# Tuning a minibinder against an archaeal ASCH domain protein

The target is an ASCH domain-containing protein from a Candidatus Bathyarchaeota archaeon.

Target sequence: MKTLVFSKEYKNKILSGKKTSTLRLKTLLKKGDLVNIIVGGEKIGVAKIIQVKKVTLKELSTSEVIKDGFKSKKQLLKALRKHYPSANLTEQTTLYLITFLLQ

Starting 92-residue minibinder: NEEELADKIFYIFEDSESPKEFYKKLKKLKKEGKLDEIIFDLYVDAFDSLMLEEREYFKEGFSKYFGVDFEEVEKLSDKEFFKLLFKLIKKR

The predicted pose of the binder on its target:
């Protein structure tokens, strides 16, 4: 079984269903995969991968931003830069939008 | 191809159920001669493609698996960390 790791700040959003996706620079995850959900170093459950979509930050819709657990793209970008401090993220940066369903 | 080989560490991490499983896989690869120190800097670069929180989780697991104080691991640069990792992974 594979693993997705999250910052401890996302625990409540993930458990409540407010956050149902994550953006990652690289992944081999595919639709149908089962993953352990690790938040703040703790396994909180298992999720099924529903979709893996290659996107740019410019192309993110309001709906995708909200499903990722943010109120705005500005908030999402601030969080993403914090999570990837060594990356030079721009609007043209491609990432994988991974949608998951907590089991 | 060298980038592809270095990316294997990132994908082994994603494919592992826990840091313990990941470090067991790395020990096996080193024992088999498949984890080559010649491309060391490419392994460090592959580690940078992880989120900061993923890297922290990985380092906490390292501390537990090898019995090294986490505060000492946390202070290491990525290059220093991988040098220590390769030193602690025994080859048979």
């Amino acid at each position: 079984m594979k693993t997705l790791v999250f910052s401890k700040e996302y625990k409540n959003k993930i458990l409540s269903g407010k956050k149902t996706s994550t953006l990652r620079l690289k992944t081999l995850l595919k639709k149908g995969d089962l993953v352990n959900i690790i938040v703040g170093g703790e396994k909180i459950g298992v999720a099924k991968i529903i979709q893996v979509k290659k996107v740019t930050l410019k192309e993110l819709s309001t709906s995708e931003v909200i499903k990722d657990g943010f109120k705005s793209k500005k908030q999402l970008l601030k969080a993403l830069r914090k999570h990837y401090p060594s990356a030079n993220l721009t609007e043209q940066t491609t990432l994988y939008l991974i949608t998951f369903l907590l089991q | 191809n060298e980038e592809e080989l270095a990316d294997k560490i990132f994908y082994i991490f994603e494919d592992s159920e826990s840091p313990k499983e990941f470090y067991k896989k790395l020990k096996k690869l080193k024992k088999e001669g498949k984890l080559d120190e010649i491309i060391f800097d490419l392994y460090v670069d592959a580690f940078d493609s992880l989120m900061l929180e993923e890297r922290e989780y990985f380092k906490e697991g390292f501390s537990k698996y090898f019995g090294v104080d986490f505060e000492e691991v946390e202070k290491l640069s990525d290059k220093e960390f991988f040098k220590l990792l390769f030193k602690l992974i025994k080859k048979r």

On the binder's helix 1, Asp7 and Phe10 meet target Lys26, Tyr11 rests on target Leu28, and Glu14 hydrogen-bonds to target Thr3, Thr27 and Leu28. The binder's Met51 loop and helix 4 form a second patch, covering target Val5, Arg24 and His83 through Pro85. These structures and the binding effects that follow, however plausible, are computed rather than measured.

## Round 1: M51Q

If we introduce M51Q, predicted binding holds about steady. Like methionine, the loop glutamine lies against target Arg24, His83 and Tyr84, and it adds a hydrogen bond to the target's Leu23 backbone. The cost of desolvating an amide may cancel that gain. We keep the starting design.

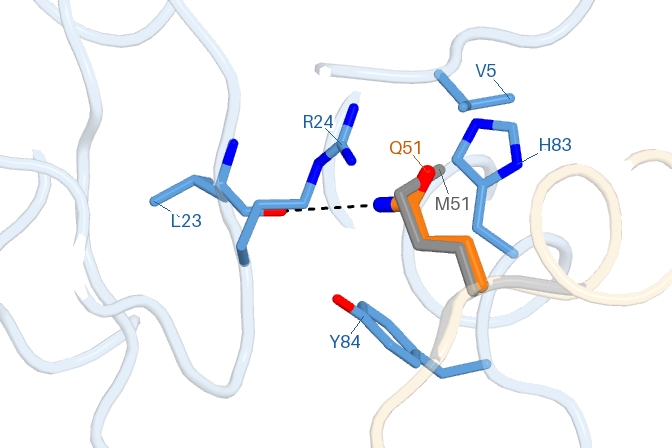
M51Q near target Leu23, Arg24, His83 and Tyr84, with the old side chain gray, the new one orange and target residues blue. These views use one predicted model apiece and draw its polar contacts as dashes; the text follows the consensus of the predictions, so the two can differ.

## Round 2: E54D

One would expect the E54D variant to bind far more weakly than the starting design. Binder Glu54, on helix 4, touches target Val5 and forms a salt bridge with target Arg24. The variant cannot be placed reliably; aspartate keeps the charge but probably lacks the reach.

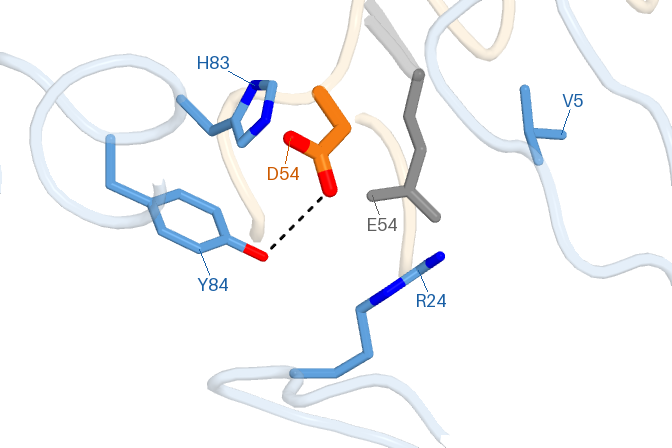
E54D beside target Val5 and Arg24.

## Round 3: D15L and L50V

Were the binder to take on D15L and L50V, the predicted result would be weaker binding. Binder Asp15 only grazes target Met1 and Lys2, as binder Leu50 does target Tyr84. Such light contacts do not explain the loss, and the variant's placement is uncertain.

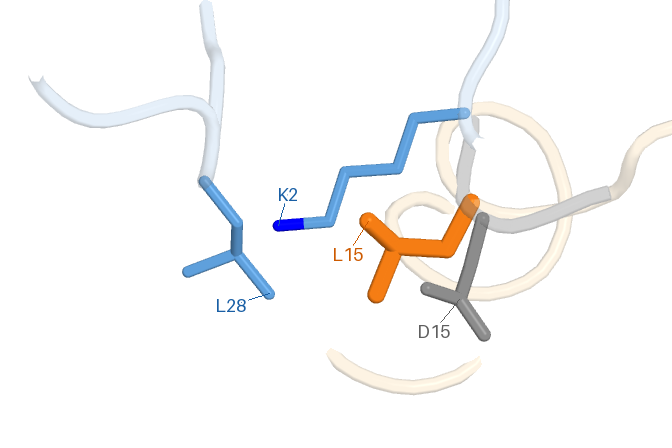
D15L near target Lys2 and Leu28.

## Round 4: E14D and L52Y

With E14D and L52Y, we see looser predicted binding. No dependable pose emerges. Shortening binder Glu14 could strain its hydrogen bonds to target Thr27 and Leu28, while tyrosine may fit poorly where binder Leu52 meets target Pro85.

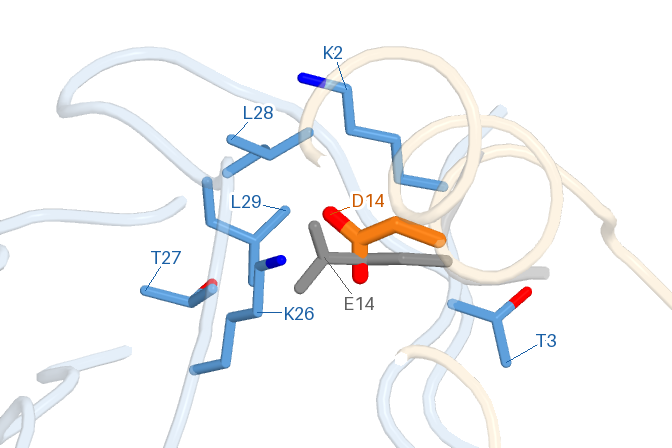
E14D among target Thr3, Thr27, Leu28 and Leu29.

## Round 5: E14L and E53L

The E14L and E53L variant is expected to bind far more weakly. Its pose is unresolved, but leucine side chains cannot reproduce the hydrogen bonds from binder Glu14 to target Thr27, or binder Glu53 to target His83. Either mutation could be responsible.

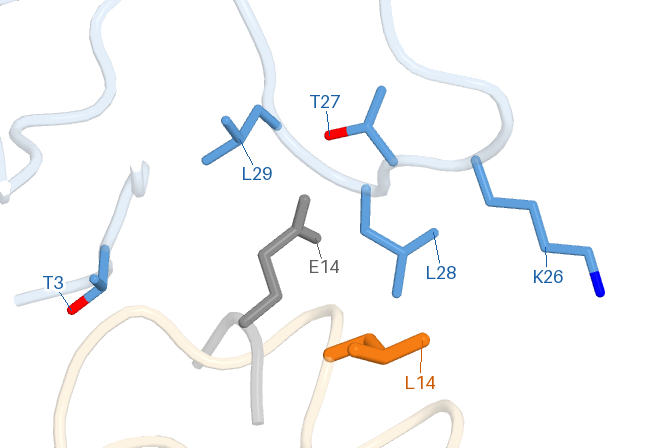
E14L, overlaid on the earlier pose, near target Thr3, Thr27 and Leu28.

## Round 6: F10I

Adopting F10I would bring a large improvement in predicted binding. Phenylalanine leans on target Lys26, whereas isoleucine hardly reaches it. Its helix 1 neighbors gain packing instead: Asp7 against target Lys26, Tyr11 against target Thr27, and Phe13 against target Val5. Removing the ring plausibly lets the helix settle. This becomes the best design so far.

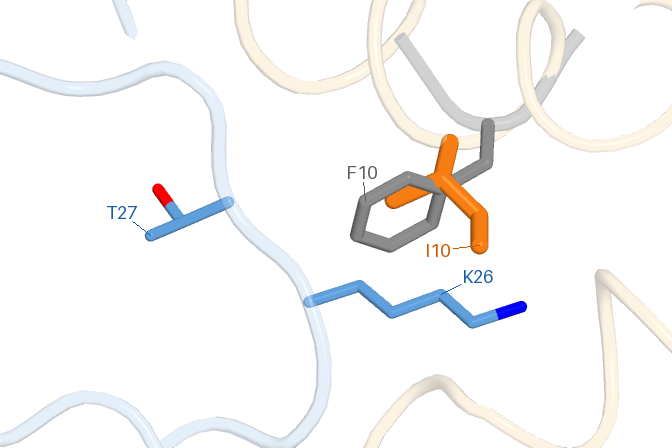
F10I beside target Lys26 and Thr27.

## Round 7: D45K and M51Q

If we add D45K and M51Q, modelled binding becomes far looser. Binder Gln51 again bonds to the target's Leu23 backbone, but binder Tyr11 loses target Thr27. Since M51Q was neutral earlier, suspicion falls on the charge reversal in helix 3, although neither residue at position 45 steadily touches the target.

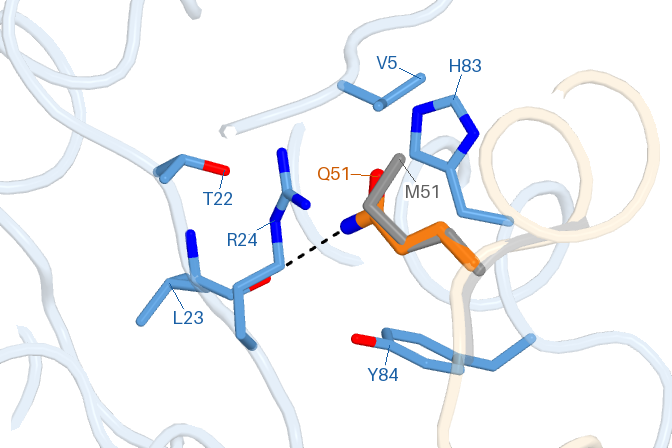
M51Q among target Leu23, Arg24, His83 and Tyr84.

## Round 8: E17S and E53A

One would expect E17S with E53A to bind far more weakly than the best design so far. Binder Glu17 contacts target Met1, and binder Glu53 contacts target Ser7 and His83. Alanine might leave that second patch unsupported, but the mutations come together and give no trustworthy pose.

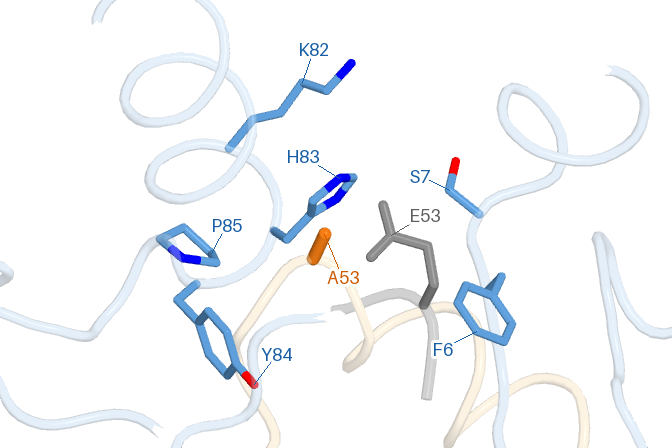
E53A, overlaid on the earlier pose, near target Ser7 and His83.

## Round 9: I12L and M51Q

Were the binder to take on I12L and M51Q, predicted binding would improve. Binder position 12 has no steady target contact before or after, while Gln51 adds its bond to target Leu23. Binder Glu53 trades target His83 for target Phe6. Leucine may adjust the binder's internal packing, though neither mutation is tested alone in this background. Both are carried forward.

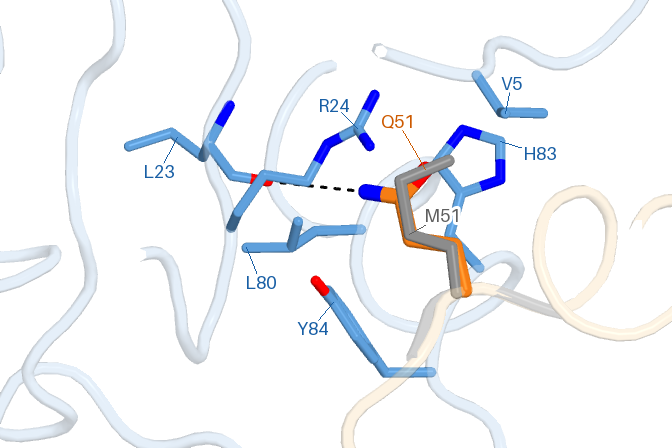
M51Q with target Leu23, Arg24, Leu80, His83 and Tyr84.

## Round 10: L52N and Y57F

Introducing L52N and Y57F loosens predicted binding. Both helix 4 positions keep their partners: target His83 and Pro85 for Asn52, and target Val5, Ile38 and Gly41 for Phe57. Elsewhere, binder Glu17 exchanges a hydrogen bond with target Asn36 for one with target Met1, and binder Asp48 leaves target Ser86. The cause remains unclear.

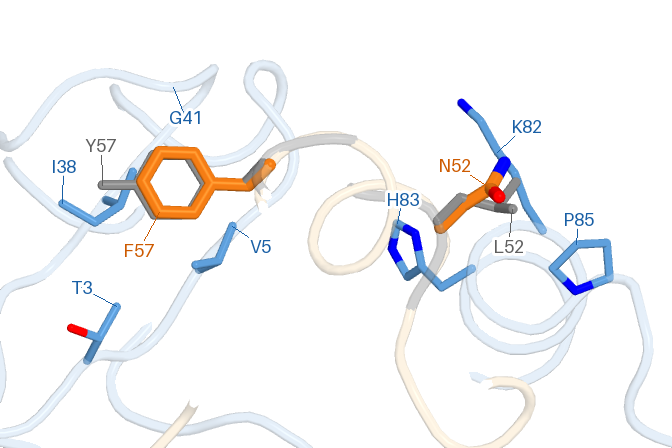
Y57F and L52N with target Val5, Ile38, Gly41, His83 and Pro85.

## Round 11: D15K

The D15K variant is expected to bind far more weakly. In the best design so far, binder Asp15 forms a salt bridge with target Lys2. Lysine merely brushes target Met1 and Lys2, and binder Glu17 loses its backbone bond to target Asn36. Replacing attraction with repulsion is the likely problem.

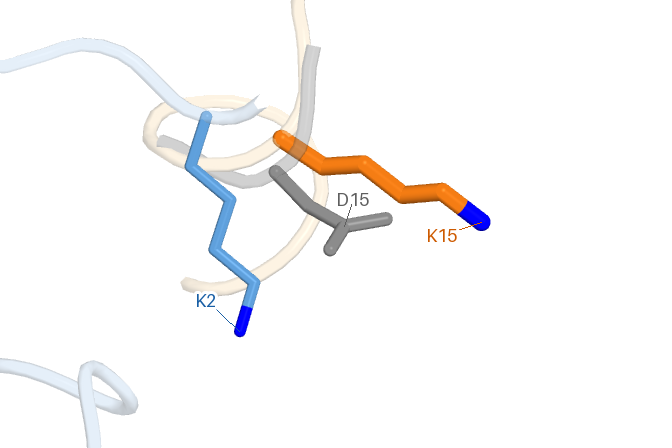
D15K beside target Lys2.

## Round 12: L52P

Taking on L52P would cause a large loss of predicted binding. Binder Leu52 pairs backbone to backbone with target His83. The variant has no reliable pose, but proline lacks an amide hydrogen and restricts the backbone, so it could well disrupt that pairing.

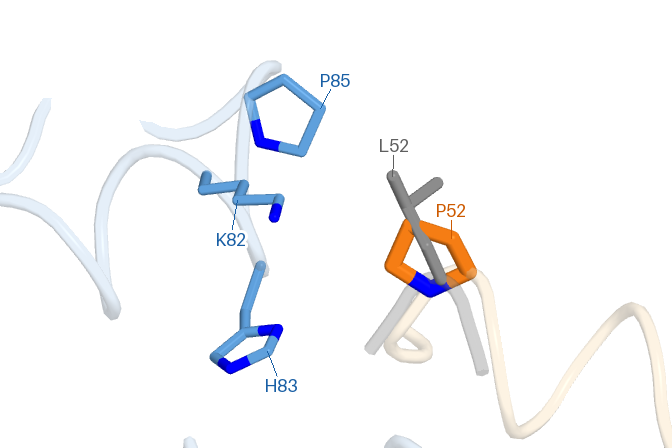
L52P near target Lys82, His83 and Pro85.

## Round 13: F13M and Q51Y

If we introduce F13M and Q51Y, computed binding stays about level. Binder position 13 remains marginal. Tyr51 gives up the bond to target Leu23 but spreads onto target Val5 and Phe6, while the salt bridges to target Lys2 and Arg24 disappear. Extra packing may offset the polar losses. Neither mutation is kept.

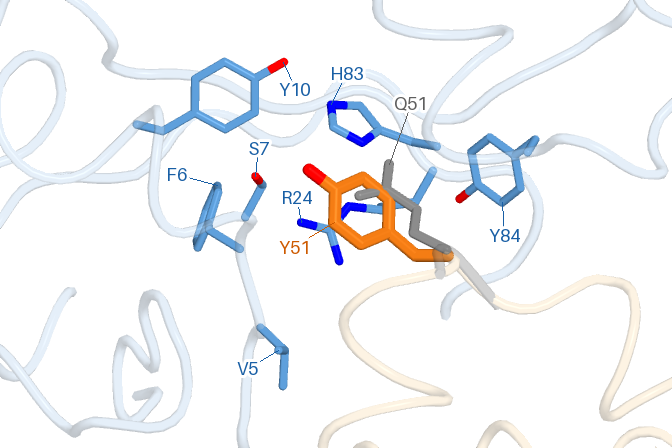
Q51Y among target Val5, Phe6, Arg24, His83 and Tyr84.

## Round 14: L50S and L52V

One would expect L50S with L52V to bind far more weakly. The variant's placement is uncertain. Binder Leu50 only skims target His83 and Tyr84 but may support its own loop, and beta-branched Val52 may sit poorly against target Pro85.

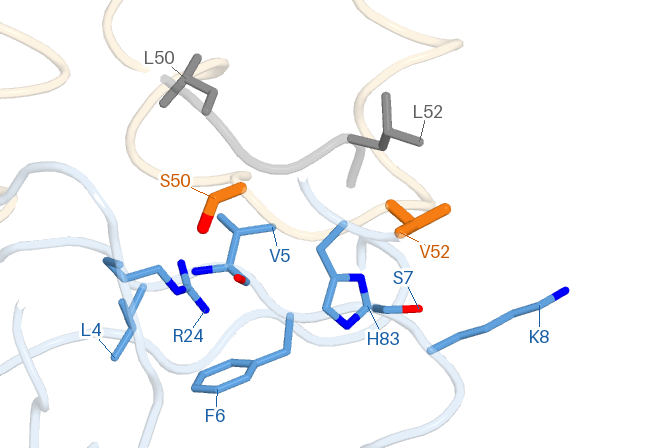
L52V and L50S, overlaid on the earlier pose, with target Val5, Phe6, Arg24 and His83.

## Round 15: L52F and E53L

Were the binder to acquire L52F and E53L, predicted binding would fall sharply. No convincing pose results. Phenylalanine may crowd target His83 and Pro85, while Leu53 removes a carboxylate beside target Phe6 and Ser7; we cannot separate the effects.

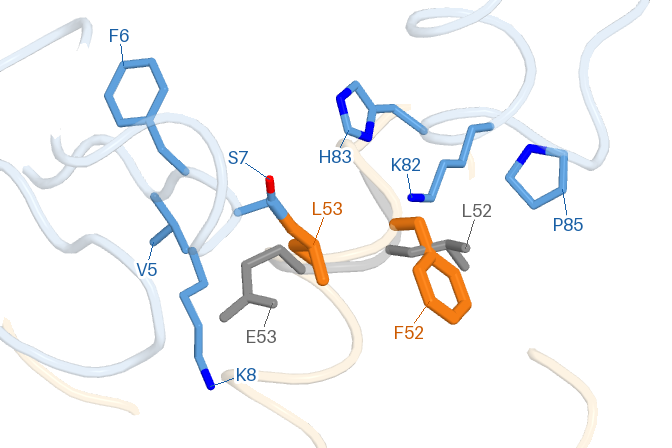
E53L and L52F near target Phe6, Ser7, His83 and Pro85.

## Round 16: L5E and E17S

With L5E and E17S, we see tighter predicted binding. Binder position 5 makes no steady target contact either way, and Ser17 preserves glutamate's backbone bonds to target Met1 and Asn36. Binder Ile10 now settles against target Lys26, while binder Asp48 leaves target Ser86. These shifts do not clearly explain the gain, though Glu5 might suit the target's basic surface from a distance. Both mutations are carried forward.

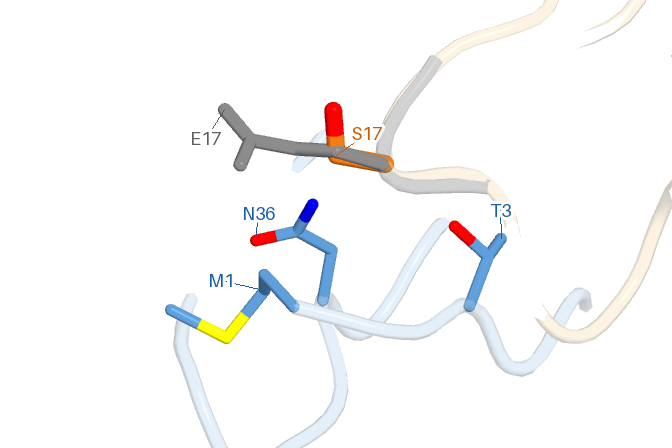
E17S beside target Met1, Thr3 and Asn36.

## Round 17: E54N and Y57N

The E54N and Y57N variant is expected to bind far more weakly. It cannot be positioned with confidence. Binder Asn54 has no charge to pair with target Arg24, and Asn57 is probably too small and polar to cover target Val5, Ile38 and Gly41.

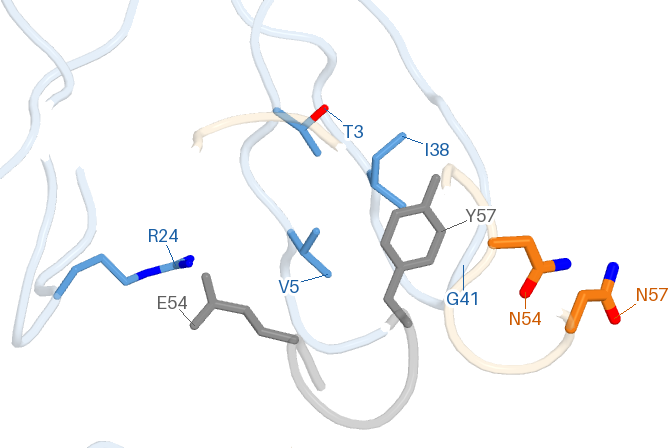
Y57N and E54N, overlaid on the earlier pose, with target Val5, Arg24, Ile38 and Gly41.

## Round 18: D15N and D45K

Adopting D15N and D45K would bring a large loss of predicted binding. Binder Asn15 still touches target Lys2, but without the salt bridge. Binder Tyr11 loses target Lys26 and Thr27, and binder Ser17 its packing against target Met1. Both mutations make the binder less negative, which probably suits this surface poorly.

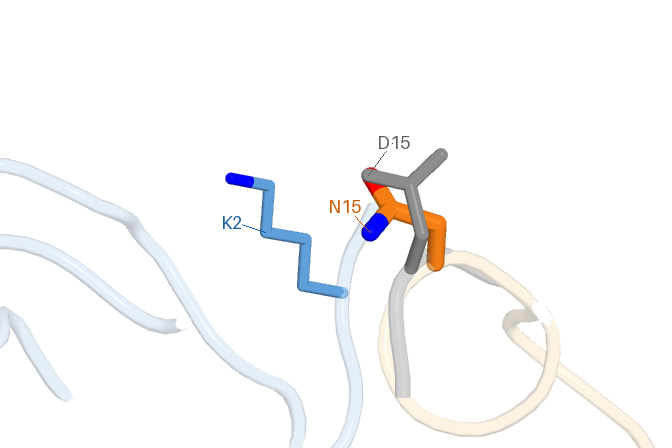
D15N beside target Lys2.

## What this target wants

The best design overall comes from round 16 and carries L5E, F10I, I12L, E17S and M51Q. It is predicted to bind far better than the start, with a confidently modelled interface.

Final sequence: NEEEEADKIIYLFEDSSSPKEFYKKLKKLKKEGKLDEIIFDLYVDAFDSLQLEEREYFKEGFSKYFGVDFEEVEKLSDKEFFKLLFKLIKKR

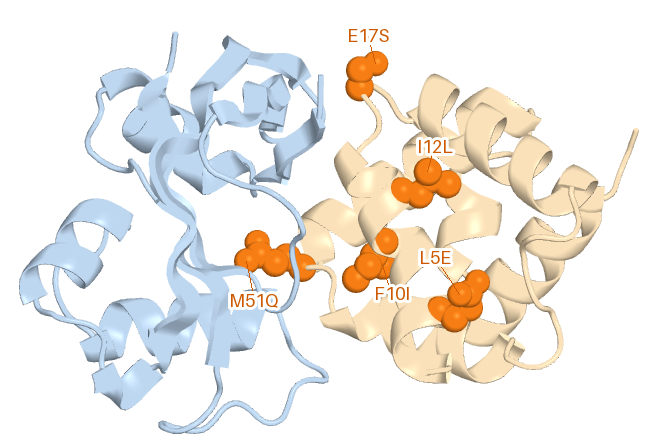
The final complex, with the target pale blue, the binder pale orange and the mutated side chains as orange spheres.

The predictions favor acidic binder residues facing the target's basic ones: Asp7 for Lys26, Asp15 for Lys2, and Glu54, with its full reach, for Arg24. On helix 1 they prefer isoleucine to phenylalanine at position 10, the only gain traced to a single mutation, with Tyr11 and Glu14 retained against target Thr27 and Leu28. Binder position 17 hydrogen-bonds through its backbone, so serine suffices.

In the second patch, binder position 51 accommodates methionine, glutamine or, alongside F13M, tyrosine. The predictions favor keeping Leu52, Glu53 and the aromatic Tyr57, though most of that evidence comes from paired mutations. They disfavor proline at 52, a shorter side chain at 54, lysine at 15 and, less certainly, lysine at 45 or replacements for Glu14 and Leu50.